# Editing a minibinder against silkmoth pheromone-binding protein

The target was the pheromone-binding protein of the silkmoth Bombyx mori, which carries pheromone within the antenna. The site was a mostly helical surface, with exposed hydrophobic side chains bordered by acidic ones.

Target sequence: SQEVMKNLSLNFGKALDECKKEMTLTDAINEDFYNFWKEGYEIKNRETGCAIMCLSTKLNMLDPEGNLHHGNAMEFAKKHGADETMAQQLIDIVHGCEKSTPANDDKCIWTLGVATCFKAEIHKLNWAPSMDVAVGEILAEV

Starting minibinder, 67 residues: MTPLEFLRRLRREIRRNRDEKFFTLTQAQADYLRDHFGIDFEERFASPTLSTEDMDRIVSALIRRAQ

At the start, binder F45 lay against target M131, A134, V135 and I138, and the binder's fourth helix followed this hydrophobic stretch out to target V142. Binder F22, L50, S51 and D54 gathered around target Y34, while binder K21 and R44 paired with target glutamates.

All structures, and all verdicts on whether an edit strengthened, weakened or maintained binding, were computed rather than measured. Each trial was made on the best design so far, called the baseline, and compared with it.

1. E42N and R44F changed two charged residues in the binder's third helix. E42 had grazed target L10 and K14, while R44 had formed salt bridges with target E137 and E141 and leaned on I138. The variant ranked far worse than the baseline and was dropped. It could not be placed reliably on the target, so its contacts were unknown. Losing a positive charge beside two glutamates was a plausible cause, although the edits were not tested separately.

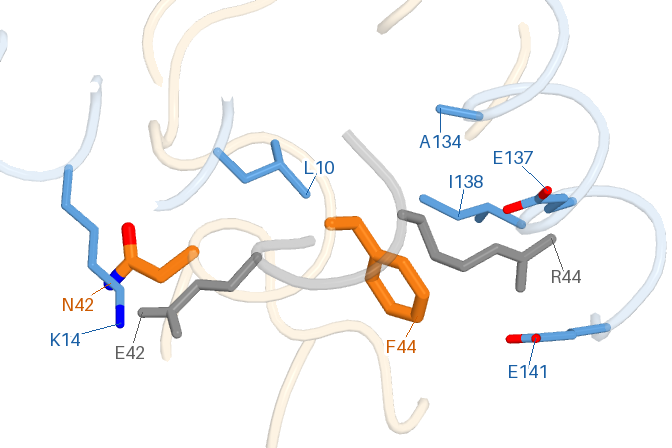
R44F and E42N near target L10, K14, A134, E137, I138 and E141, with old side chains in gray, new ones in orange and target residues in blue. Throughout, dashed lines are the polar contacts of just the one model drawn; the discussion ignores those that don't recur across predictions.

2. P48A replaced a binder loop proline that had no lasting contact with the target. Predicted affinity rose, and the edit entered the baseline. The alanine made no lasting contact either, and binder R44 lost its salt bridge to target E137, so the contacts did not explain the gain. Proline restricts the backbone, and removing it may have let the loop settle more comfortably.

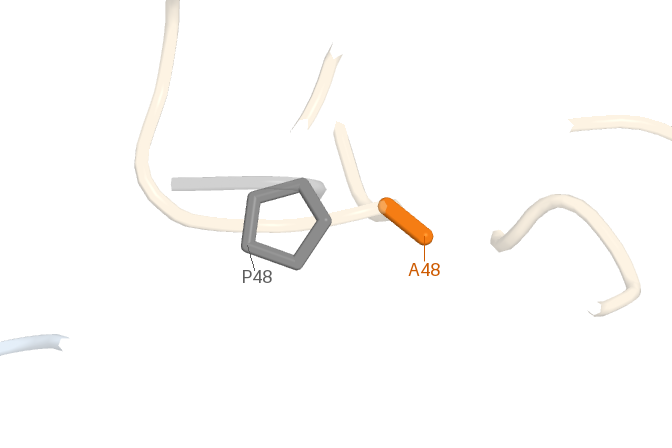
P48A, with no target residue near enough to be drawn.

3. R57K and R65K exchanged two arginines in the binder's fourth helix, which had rested against target L139 and V142, respectively. The variant scored about level with the baseline and was not kept. K57 only brushed L139, K65 stayed against V142, and binder R44 regained its bridge to target E137. Lysine preserves the positive charge and a long carbon stem, which was probably enough here.

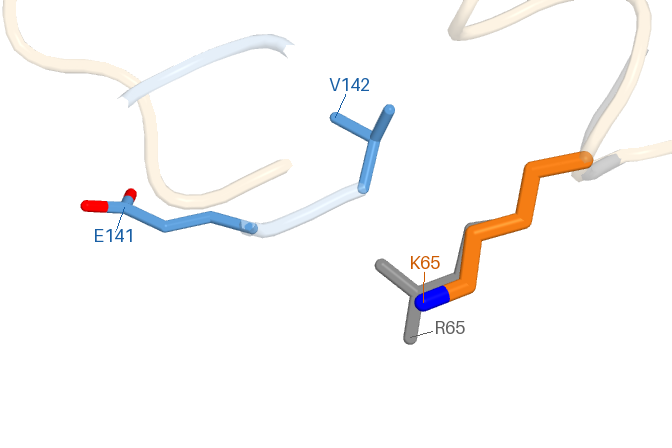
R65K beside target E141 and V142.

4. F22M put a flexible side chain in the binder's first strand, where the aromatic ring had touched target N30, E31 and Y34. The edit was predicted to improve binding and was carried forward. M22 lay against E31 and Y34, and binder T49 now reached target N30, while binder F45 lost touch with target A134. Methionine, hydrophobic but able to bend, may have let the neighbouring residues fit better.

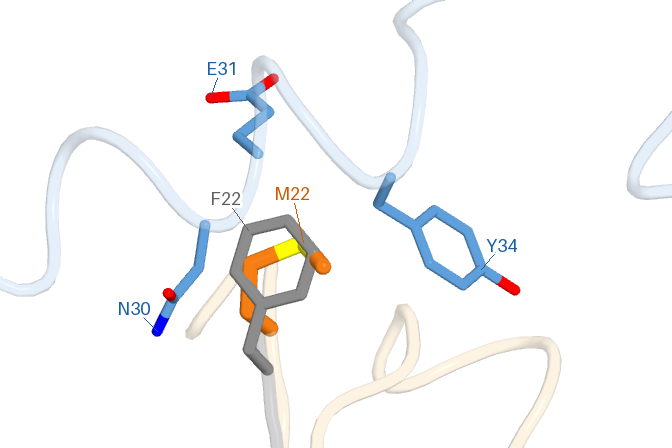
F22M with target N30, E31 and Y34.

5. R65K was tried alone, at the fourth-helix position that leaned on target V142. Predicted affinity held about steady, and the baseline kept its arginine. The lysine touched the same valine, suggesting that this contact depended on the carbon stem common to both side chains.

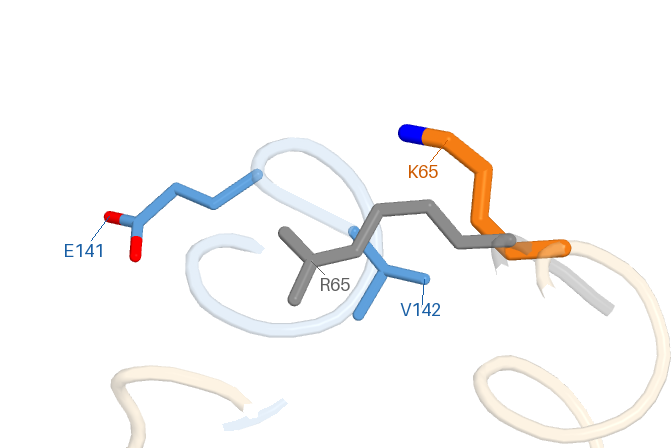
R65K with target E141 and V142 alongside.

6. V59I added a carbon to a fourth-helix residue that had no persistent contact with the target. The predicted effect was neutral, and the edit was left behind. Isoleucine did not engage the target either, so the extra bulk presumably had little bearing on the interface.

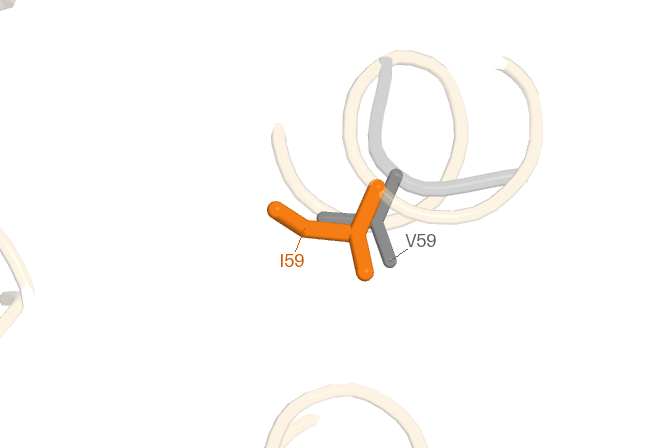
V59I, with no target residue within drawing range.

7. F45V shrank a side chain in the binder's third helix, and A61L enlarged one in the fourth. F45 had covered target M131, V135 and I138, whereas A61 had only skimmed target L139 and V142. The pair scored far below the baseline and was discarded. V45 reached only M131. L61 settled against L139 and V142, and binder I39, F41 and R44 gained contacts with target V142, I138 and E137, respectively. The likeliest reading was that these additions could not replace a broad ring on the hydrophobic patch, though harm from the leucine could not be excluded.

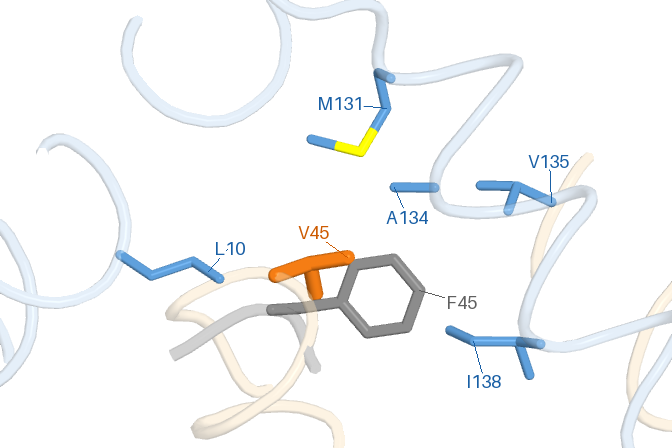
F45V among target L10, M131, A134, V135 and I138.

8. R44K and F45L altered neighbours in the third helix. R44 had touched target I138 and paired with E141, and F45 had spanned target M131, V135 and I138. Predicted affinity fell, so the baseline stood. Both new side chains touched only I138, although binder I58 picked up target L139. Lysine probably lacked arginine's reach toward E141, and leucine the breadth of phenylalanine. Either loss could have mattered, even though each edit preserved the residue's general chemistry.

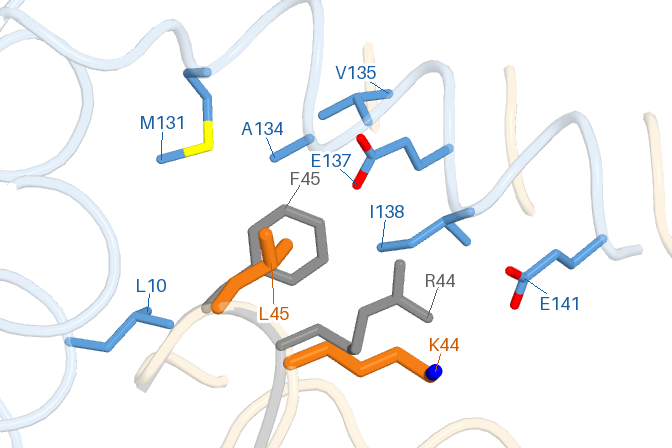
F45L and R44K facing target L10, M131, A134, V135, E137, I138 and E141.

9. D19G removed an acidic side chain from a binder loop position with no regular target partner. The design ranked about the same, and the edit was not adopted. Glycine also found no partner, and neither the lost charge nor the added backbone freedom seemed to matter much.

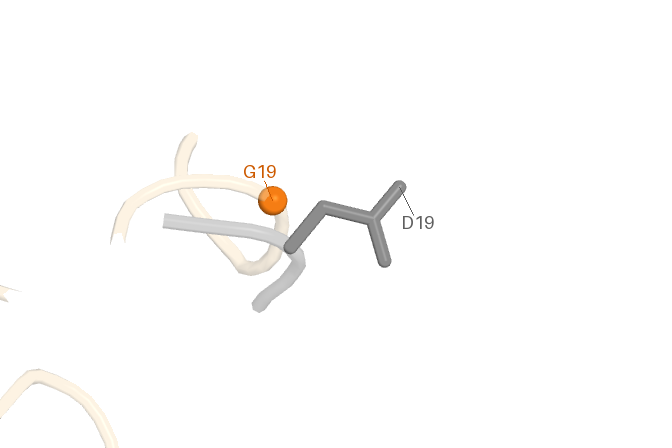
D19G, with no target residue close enough to appear.

10. S51I replaced a small polar residue in the binder's second strand that had sat against target Y34. The predicted effect was strongly negative, and the serine stayed. No dependable arrangement of the complex emerged, leaving no new contacts to inspect. Because the edit came alone, the loss could be assigned to this position, where a bulky, branched side chain may not have fitted beside the tyrosine.

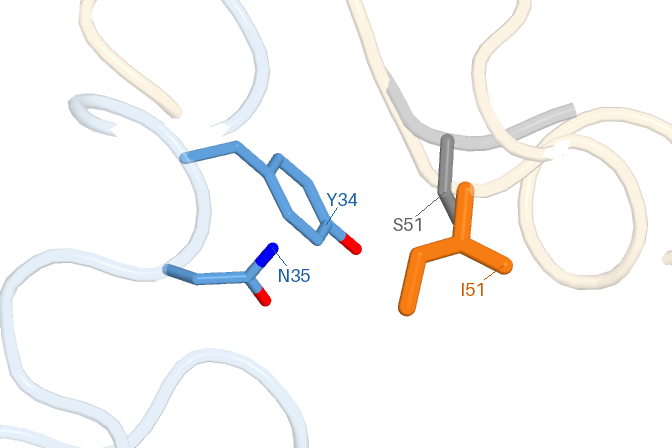
S51I next to target Y34 and N35.

11. R44N and R57M removed positive charges from the third and fourth helices. R44 had contacted target I138 and bridged to E141, while R57 had lain against target L139. Together the edits were predicted to impair binding severely, and neither was kept. The binder's position on the target became uncertain. Every trial that replaced R44 had fared worse, suggesting a need for its charge and reach, but each had also included a second edit.

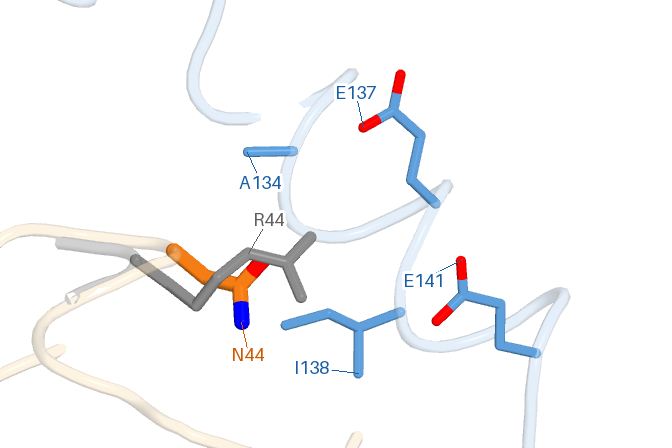
R44N near target A134, E137, I138 and E141.

12. E42R reversed a charge in the third helix, and L62M exchanged a hydrophobic residue in the fourth. In the baseline, E42 had no stable target contact, and L62 touched target V142. This design scored above the baseline and replaced it. R42 formed a salt bridge with target D17, while M62 remained against V142. The new charge pair was an appealing explanation, but its contribution could not be separated from that of the methionine.

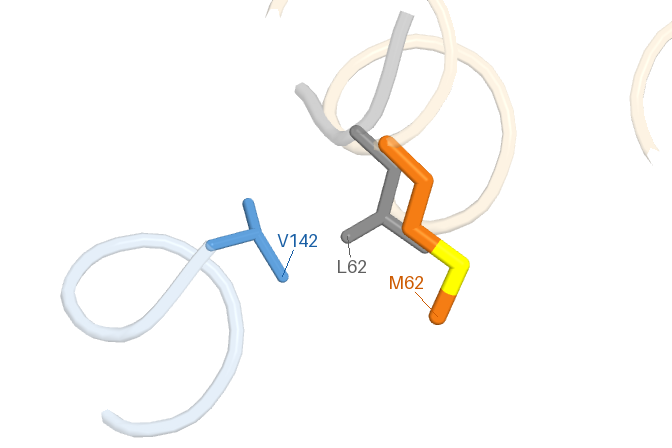
L62M beside target V142.

13. T49Y placed a large aromatic residue in the second strand, where threonine had touched target N30. The variant ranked worse and was set aside. Y49 reached target L16, N30 and Y34, binder S47 gained a hydrogen bond to target D17, and binder K21 lay closer against target E31. Meanwhile, binder F45 gained target Y34 but lost V135. The tyrosine may have shifted F45 on its hydrophobic patch, at a cost that the added contacts did not repay.

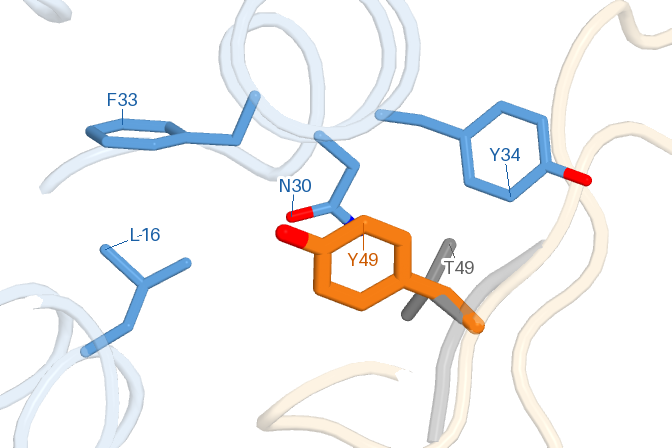
T49Y with target L16, N30, F33 and Y34.

14. M22F restored the original first-strand residue, where methionine by then touched target N30, E31 and Y34. Predicted affinity fell, and M22 was retained. The ring met only E31 and Y34, and binder T49 lost target N30. Binder S51 gained hydrogen bonds to target Y34, but binder D54 came near the similarly charged target D132. As in trial 4, methionine was preferred and came with the contact between T49 and N30, supporting the idea that it helped its neighbours fit.

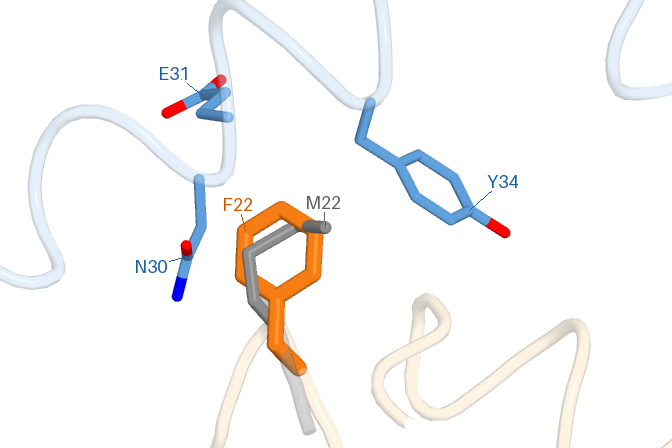
M22F alongside target N30, E31 and Y34.

15. M62V shortened the fourth-helix side chain that rested on target V142. Predicted binding was essentially unchanged, and the baseline remained in place. Valine still reached V142. Elsewhere, binder A46 gained target G13, binder I39 lost target I138, and binder D54 approached the negative charge of target D132. Position 62 appeared to accept hydrophobic side chains of different sizes.

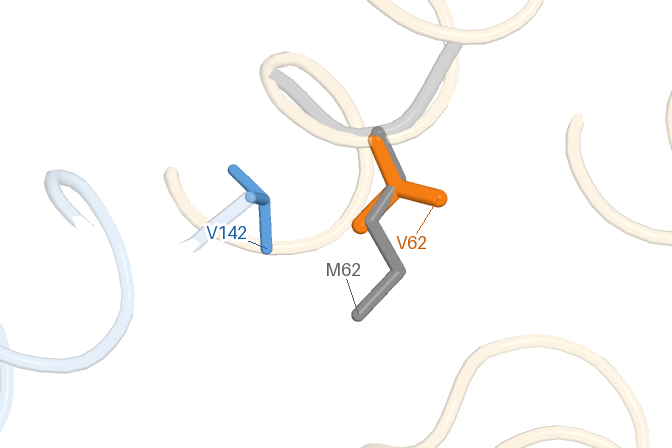
M62V next to target V142.

The best design came from trial 12 and carried F22M, E42R, P48A and L62M. It ranked far better than the starting design, and its interface was predicted with confidence.

Final sequence: MTPLEFLRRLRREIRRNRDEKMFTLTQAQADYLRDHFGIDFRERFASATLSTEDMDRIVSAMIRRAQ

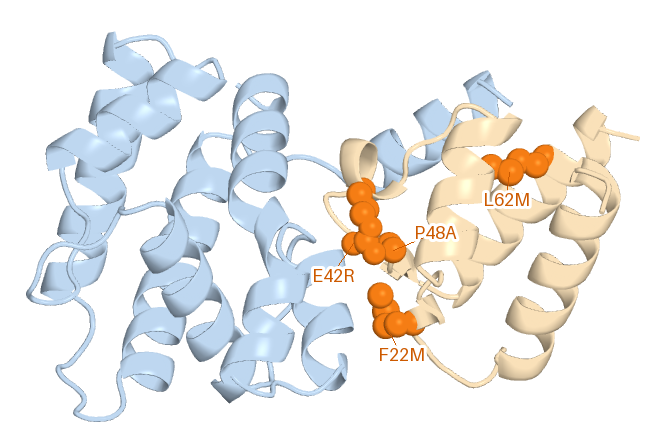
The whole final complex, with the target in pale blue, the binder in pale orange and side chains that differ from the start as orange spheres.

Overall, the predictions favored a binder that covered the target's hydrophobic stretch from M131 to V142. Phenylalanine was preferred at binder position 45, with I39 and I58 also lying on that surface. Around target Y34, the predictions favored flexible methionine at binder position 22 and small side chains at 49 and 51, with alanine over proline in the adjoining loop at 48. Binder L50 and the hydrogen-bonding D54 also met this tyrosine, but were never varied.

At the acidic border, the favored design offered long, positive side chains: binder R44 to target E141, binder R42 to target D17, and the untested binder K21 to target E31. The evidence for positions 42, 44 and 45 came only from paired edits. The fourth helix was more forgiving, accepting lysine at 57 and 65 and valine at 62. The predictions argued against shrinking F45, replacing R44, returning phenylalanine to position 22, or adding bulk at 49 or 51, even where an edit brought new contacts.